The surface this nanobody covers is mostly helical: a stretch of phenylalanine, isoleucine, leucine and methionine side chains, bordered by charged residues and a short loop. It belongs to a bacterial Nif11 domain-containing protein.

Target sequence: MRSAEVFVFKSILHLMKEDLKEEMLKKAKDGKLSCAEARQLAESLGLPYKEVGAAADELGIKIKDCQLGCF

Starting nanobody: EVQLVESGGGVVQPGGSLRLSCAASGFTVSTGFMYWYRQAAGIERELIASIIFNGRTVYADSVKGRFTISRDNSENTMYLQMNSLRAEDTGLYYCVKATFEHFDYDTPSEVWGQGTLVTVSS

In silico complex, binder last:
């Protein structure tokens, strides 16, 4: 990938991360999102689940109703 | 399978307008990140316009104010409206879908269309 393309991609990625956080704030209720809601958001936006989780951590949004014992 | 098919290229006079289409299959055009490249003879390809999941757009300075990227979710199609065309805009135009698993630009997965030719004749 050329240097000019890398710079453009970095700029777009920054905007995508900021815009993801805005979408999460719209969906959160009392600073919380369910695990199912977080996954659905990632899928509808076409973003990795990991990036939604990272954005939640940055915003202080708690991901609730994760079934840790559902093994 | 992800596929992109460009259309709408042609010959146009300087100052004219042209609208390119990029029909997508295998994914929804409103997801992730899509963009237009152009390739002129003897010049490195140039990323000229991009659109992300929420409709935010980014343009190269060379086309800002003249070109508009957009999409129509019901037709699953991305567009490039080109106004005030110049001879320098002549080239092959490609639509591209990029996926970044970790927002990591070092390993993008890209799918390209076949290209559509735009000729701006003086």
């Amino acid at each position: 990938m050329r240097s000019a393309e890398v710079f453009v991609f970095k700029s777009i990625l920054h905007l995508m991360k900021e815009d993801l956080k805005e979408e999460m704030l719209k969906k959160a209720k009392d600073g919380k999102l369910s695990c199912a809601e977080a996954r659905q958001l990632a899928e509808s936006l076409g973003l990795p689940y990991k990036e939604v989780g990272a954005a939640a951590d940055e915003l202080g949004i708690k991901i609730k109703d994760c079934q840790l014992g559902c093994f | 399978e992800v596929q992109l098919v460009e259309s709408g290229g042609g010959v146009v006079q300087p100052g004219g307008s042209l609208r390119l289409s990029c029909a997508a299959s295998g994914f929804t055009v409103s997801t992730g990140f899509m963009y237009w490249y152009r390739q002129a003879a003897g010049i490195e390809r140039e990323l000229i316009a991009s659109i992300i999941f929420n409709g935010r757009t980014v343009y190269a300075d060379s086309v800002k104010g003249r070109f508009t990227i957009s999409r129509d979710n019901s037709e699953n199609t991305m567009y490039l409206q080109m106004n005030s065309l110049r001879a320098e805009d002549t080239g092959l135009y490609y639509c591209v879908k990029a996926t970044f698993e970790h927002f990591d630009y070092d390993t993008p997965s890209e799918v390209w269309g076949q290209g559509t030719l735009v000729t701006v004749s003086s």

Each step mutates the template, meaning the best design so far, and is compared with it. All mutations are in the binder, whose three antigen-binding loops are CDR1, CDR2 and CDR3. The structures are computer models, and every outcome is a prediction from scoring them, not a measurement.

Step 1. What does G32→A + F53→M do to the starting design?

Prediction: It ranks worse. In the template, G32 in CDR1 forms a backbone hydrogen bond with target L45, while F53 in CDR2 nestles among target M16, D19, L20, L45 and L47. The variant cannot be placed reliably on the target. A flexible methionine may fill that site less well than a ring, but the two mutations cannot be judged separately.

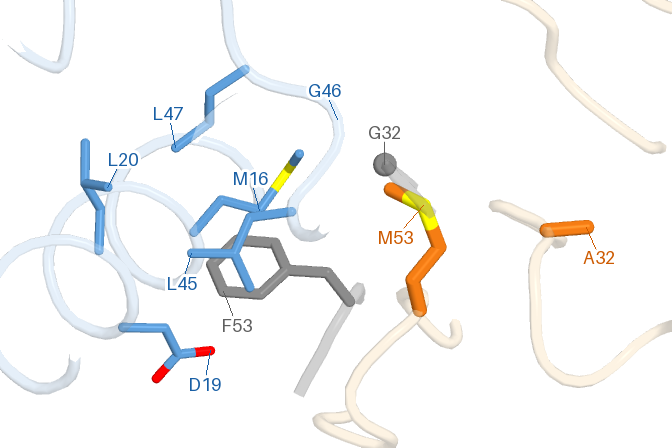
G32→A and F53→M near target M16, D19, L20 and L45, with old side chains in gray, new ones in orange and target residues in blue. Each close-up shows one of several predicted models, with close polar atoms joined by dashes; the text follows the consensus of the predictions, so the two can differ.

Step 2. How does N54→Y + F100→H fare?

Prediction: This pair is far inferior by the score. Binder N54 hydrogen-bonds to target D19, and F100 in CDR3 rests against target L13. The mutations put a bulky ring at a small polar contact and a more polar ring at a greasy one. Either could be costly, and the modelled complex is too uncertain to say which.

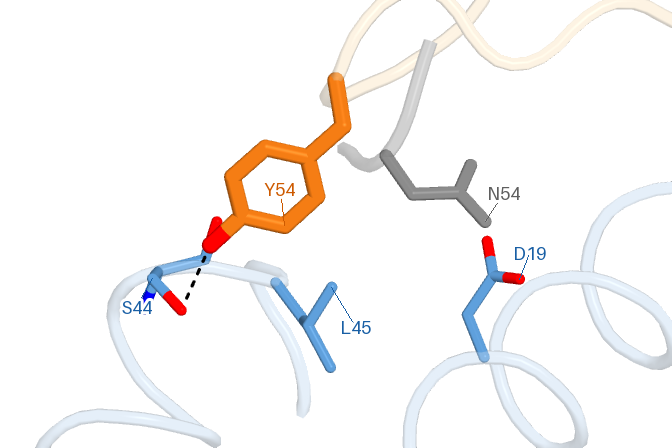
N54→Y beside target D19, S44 and L45.

Step 3. What about F53→Y + Y105→P?

Prediction: The variant ranks far worse, with no dependable binding geometry. Tyrosine adds a hydroxyl to the largely nonpolar surroundings of binder F53. Proline removes the CDR3 ring that lay against target L13 and also restricts the backbone.

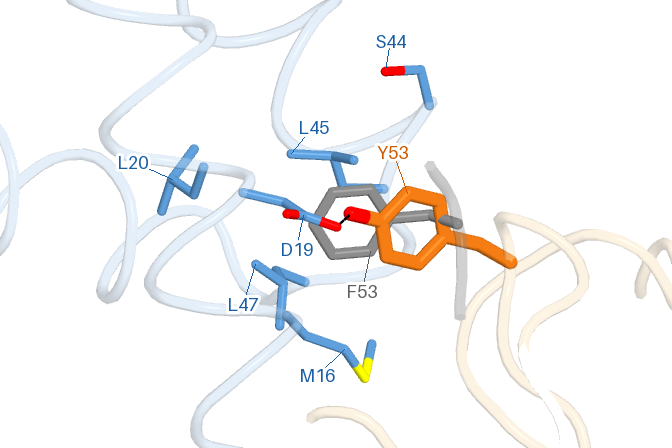
F53→Y among target M16, D19, L20, L45 and L47.

Step 4. Where does G32→M + N54→R land?

Prediction: About level with the template, which stays. Binder M32 only grazes target E43 and S44, without glycine's backbone bond to target L45. Binder R54 trades the hydrogen bond to target D19 for salt bridges with E22 and E23. Nearby, binder T31 gains a hydrogen bond to the backbone of target S44, while binder F53 leaves target M16 and L20 and meets E23. The gains and losses may roughly cancel.

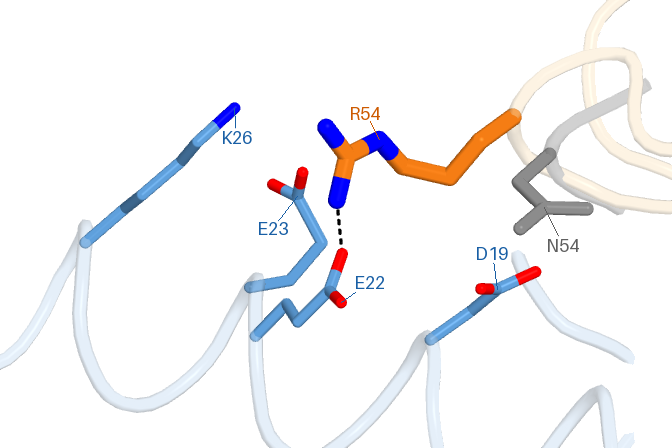
N54→R with target D19, E22, E23 and K26.

Step 5. What happens with V58→Y alone?

Prediction: It ranks worse. V58 in CDR2 sits against target I12, and the tyrosine variant has no trustworthy placement. The larger ring may be hard to accommodate in this template, though the contacts do not establish why.

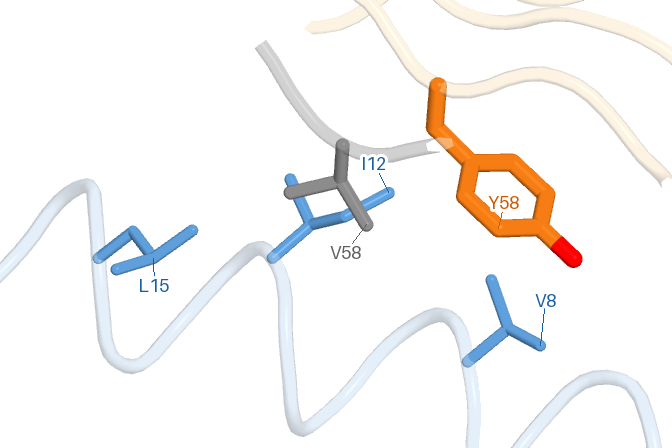
V58→Y near target V8, I12 and L15.

Step 6. How does F33→L compare?

Prediction: Leucine is superior by the score, and F33→L enters the template. This CDR1 residue touches target F9, I12 and M16 both before and after, while binder Y105 loses its packing against target L13. The contacts alone do not explain the gain. A smaller, branched side chain may simply fit this hydrophobic patch more comfortably.

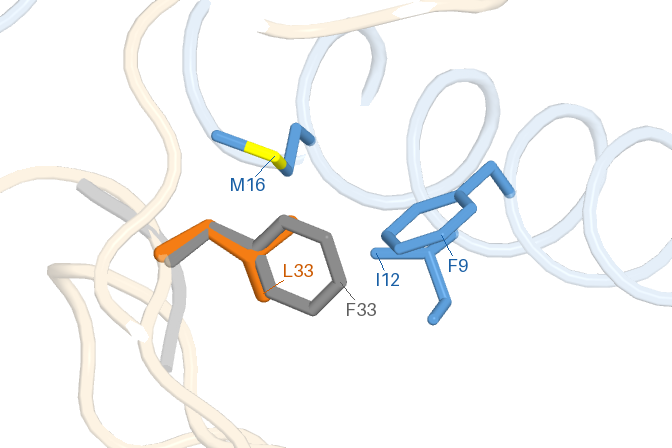
F33→L against target F9, I12 and M16.

Step 7. Does H102→T change the ranking?

Prediction: It ranks about the same and is not kept. H102 in CDR3 leans on target K50, whereas threonine finds no consistent partner. That histidine contact seems to contribute little.

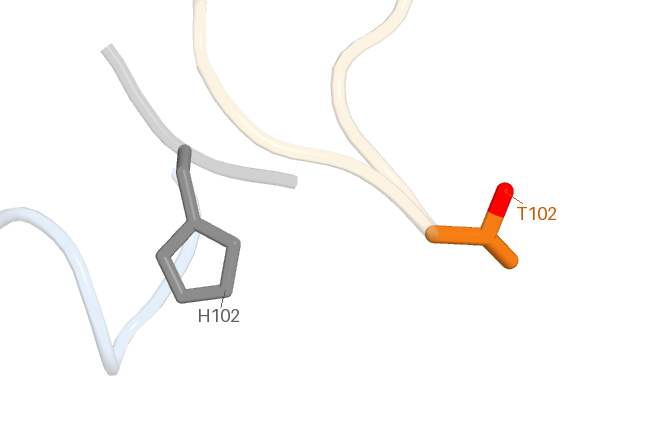
H102→T, with the old binder laid onto the new pose and no target residue close enough to draw.

Step 8. What does F53→Y do by itself?

Prediction: The design ranks far worse, and its position on the target becomes uncertain. The only addition is a hydroxyl, on a ring that lay among target M16, D19, L20, L45 and L47. A hydroxyl needs room and is costly to pull out of water, so it plausibly suits this mostly oily site poorly.

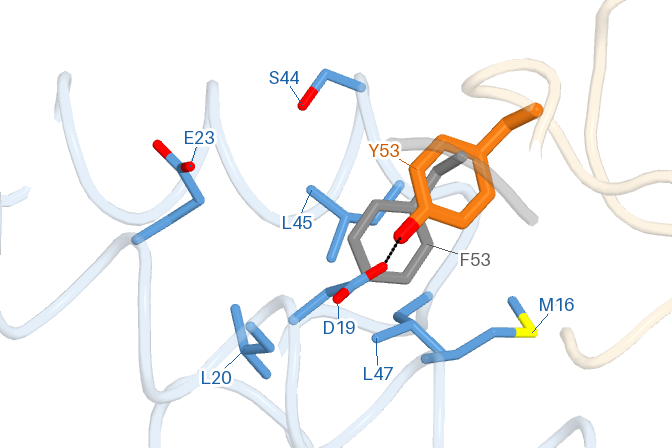
F53→Y with target M16, D19, L20, E23, L45 and L47.

Step 9. And Y35→D + F53→W?

Prediction: By the score, this is far inferior. Binder W53 reaches the same target residues as phenylalanine did. Binder D35, however, gives up tyrosine's contact with target F9, and framework Y37 no longer lies against target E5. Replacing a ring with a charge beside a hydrophobic patch is a likely cost, although the tryptophan may share the blame.

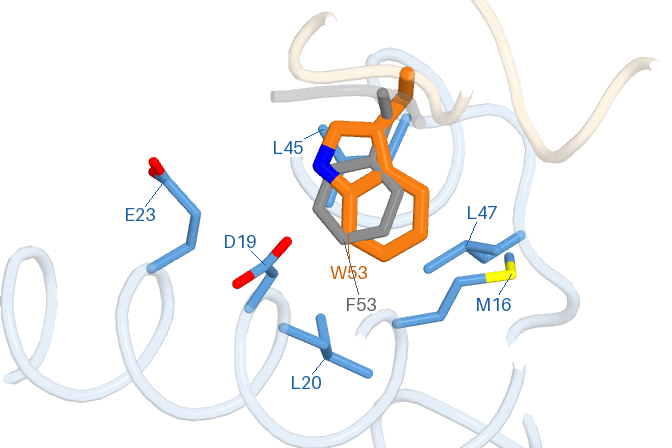
F53→W among target M16, D19, L20, L45 and L47.

Step 10. What comes of I52→D + Y105→P?

Prediction: It ranks far worse, and no reliable complex emerges. I52 in CDR2 makes a nonpolar contact with target M16, which a carboxylate would be ill suited to replace. Binder Y105 only brushes target L13 in this template, but proline could still distort CDR3.

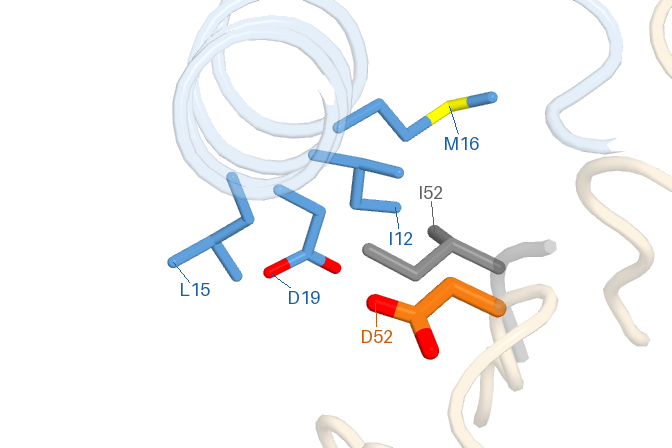
I52→D near target I12, L15, M16 and D19.

Step 11. How does H102→T + P108→I turn out?

Prediction: The pair ranks better, and both mutations are carried forward. Binder T102 touches target E51 as well as K50, and I108 meets target L13 where proline met F9. Elsewhere, binder Y37, F103 and Y105 gain contacts with target F9, L20 and M1 respectively, while binder F100 loses target L13. Since H102→T alone was neutral, the gain appears to need P108→I, perhaps because removing proline lets CDR3 settle differently.

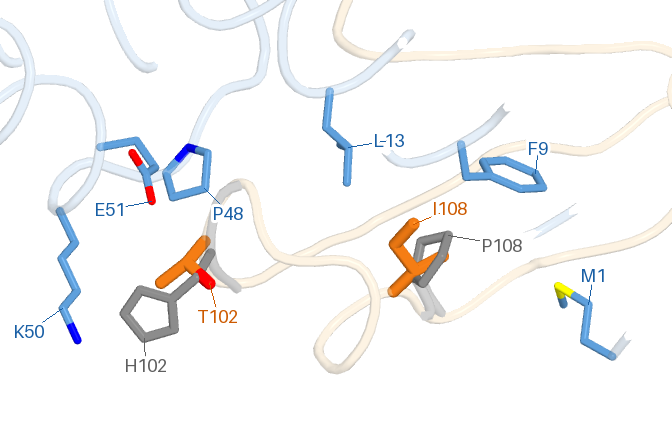
H102→T and P108→I with target F9, L13, K50 and E51.

Step 12. What is the effect of V58→Y + Y105→H?

Prediction: This variant is superior by the score and becomes the template. Binder V58 had only skimmed target I12 and L15, whereas tyrosine reaches target V8. Binder H105 keeps its predecessor's contacts with target M1, V6 and K10 but lets go of F9. Target F9 also loses binder Y37 and gains I108, and binder F53 slips off target L20.

V58→Y ranked worse in step 5, so either the intervening mutations changed its setting or H105 makes up for it.

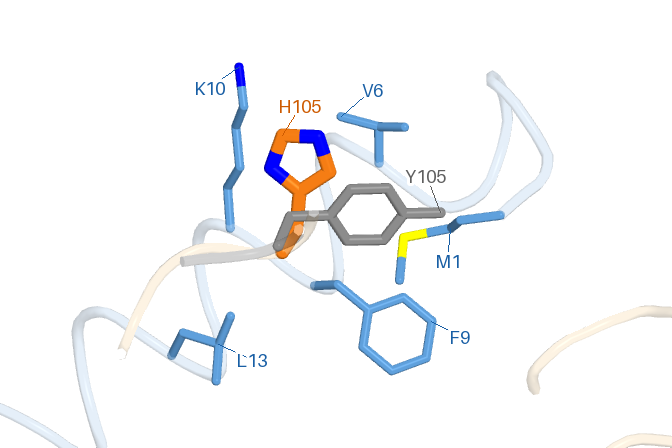
Y105→H near target M1, V6, F9 and K10.

Step 13. Where does F53→Y + Y58→V stand?

Prediction: It ranks far worse, without a credible docked arrangement. Restoring valine removes the ring that reached target V8, and tyrosine again brings a hydroxyl to the site lined by target M16, L45 and L47. Step 8 suggests that F53→Y could be enough to cause the drop.

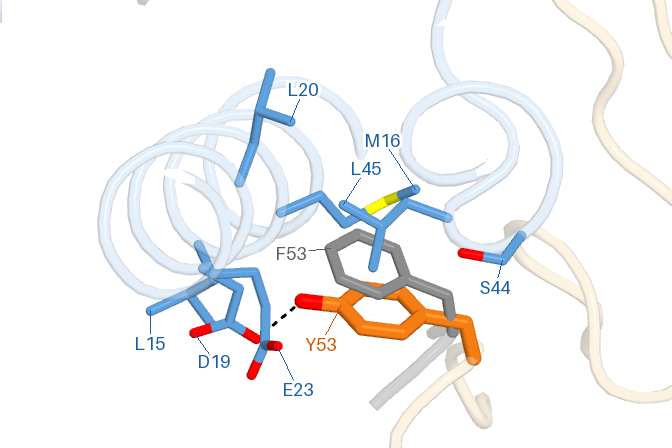
F53→Y beside target M16, D19, L20 and L45.

Step 14. How does the design respond to F103→H?

Prediction: Histidine is far inferior by the score. F103 in CDR3 is surrounded by target L13, M16, K17, L20, L47 and E51, and makes a backbone hydrogen bond to that glutamate. The variant's own contacts are uncertain, but a smaller, more polar ring is probably a poor substitute among so many nonpolar side chains.

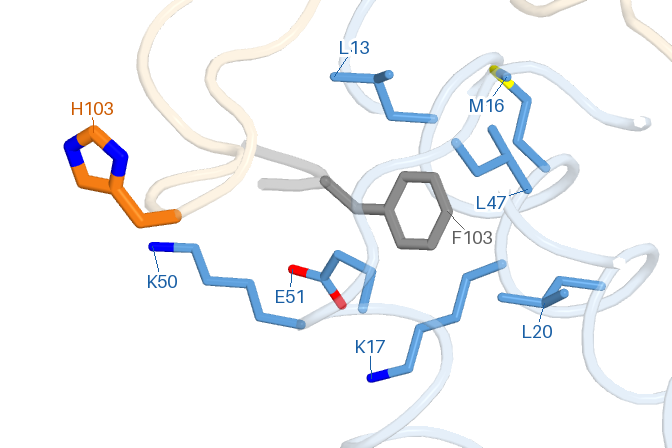
F103→H, with the variant laid onto the earlier design's pose, among target L13, M16, K17, L20, L47 and E51.

Step 15. What does R56→K do?

Prediction: The ranking is essentially unchanged, and the template keeps arginine. Either side chain at this CDR2 position lies along target L15 and forms a salt bridge with target D19. Lysine adds packing against that aspartate, and binder I52 picks up target L15, to no clear benefit. A positive charge on a long chain seems sufficient.

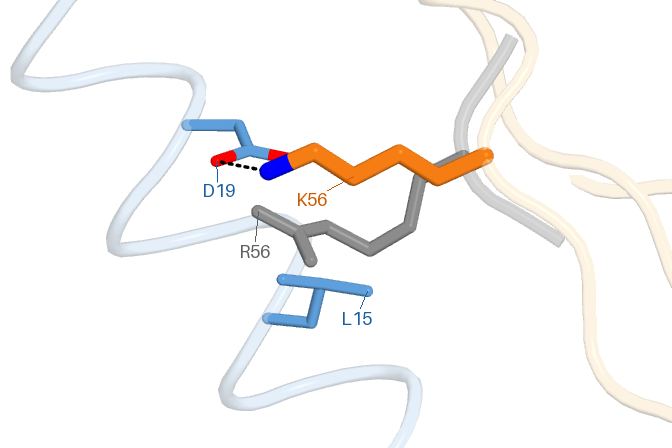
R56→K with target L15 and D19.

Step 16. How does F53→Y + F100→W compare?

Prediction: It ranks far worse. Binder Y53 hydrogen-bonds to target D19 but loses target L47. Binder W100 keeps phenylalanine's contacts with target M16, L47 and P48 and adds L13. Meanwhile, binder F103 loses target L13, binder N54 stops packing against target D19, and the salt bridge from framework R45 to target E5 disappears. The new hydrogen bond apparently does not repay these losses. This fits the other F53→Y variants, though the share due to W100 is unknown.

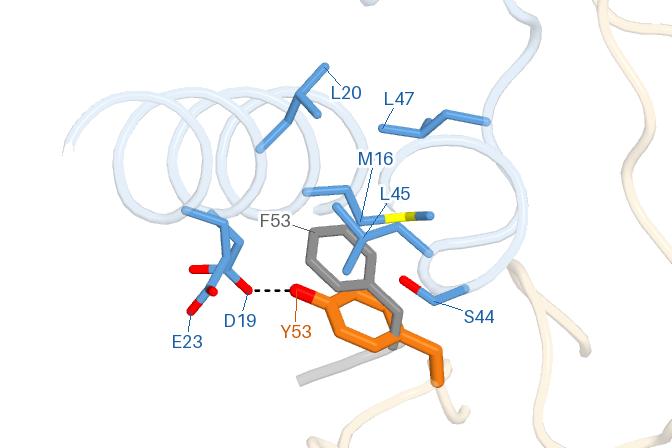
F53→Y with target M16, D19, L20, L45 and L47.

The best design overall is the template from step 12, carrying F33→L + V58→Y + H102→T + Y105→H + P108→I. It ranks far better than the start, and its interface is predicted with confidence.

Final nanobody: EVQLVESGGGVVQPGGSLRLSCAASGFTVSTGLMYWYRQAAGIERELIASIIFNGRTYYADSVKGRFTISRDNSENTMYLQMNSLRAEDTGLYYCVKATFETFDHDTISEVWGQGTLVTVSS

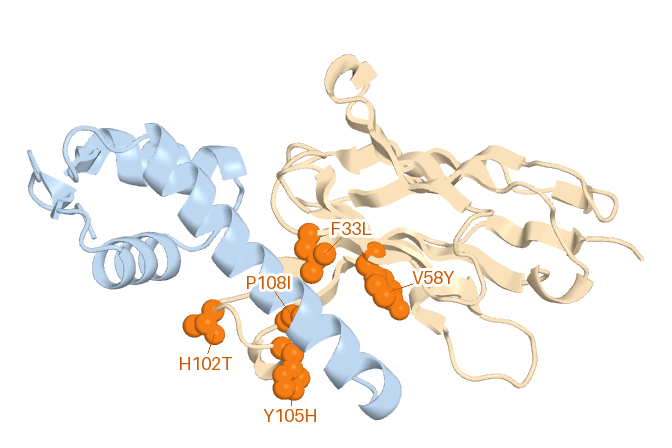
The whole final complex, with the target in pale blue, the binder in pale orange and side chains that differ from the start as orange spheres.

The predictions favor a binder that covers this target's hydrophobic face with well-fitting nonpolar side chains. The clearest preferences are for phenylalanine at binder positions 53 and 103, both beside target M16 and L47. Leucine is preferred to phenylalanine at binder position 33, over target F9, I12 and M16. Binder Y35, I52, F100 and I108 complete this cover, while Y58 and H105, favored only as a pair, extend it toward the target's N-terminus.

Around the edge, the favored design supplies polar partners. Binder N54 and a positive residue at position 56, arginine or lysine, meet target D19. The backbone of binder G32 bonds to target L45, and framework E44 and R45 pair with target R2 and E5.

The main thing to avoid is added polarity in the hydrophobic center, especially tyrosine at binder position 53 or histidine at 103. Aspartate at 35 or 52 and proline at 105 also look unfavorable, though they appear only alongside other mutations.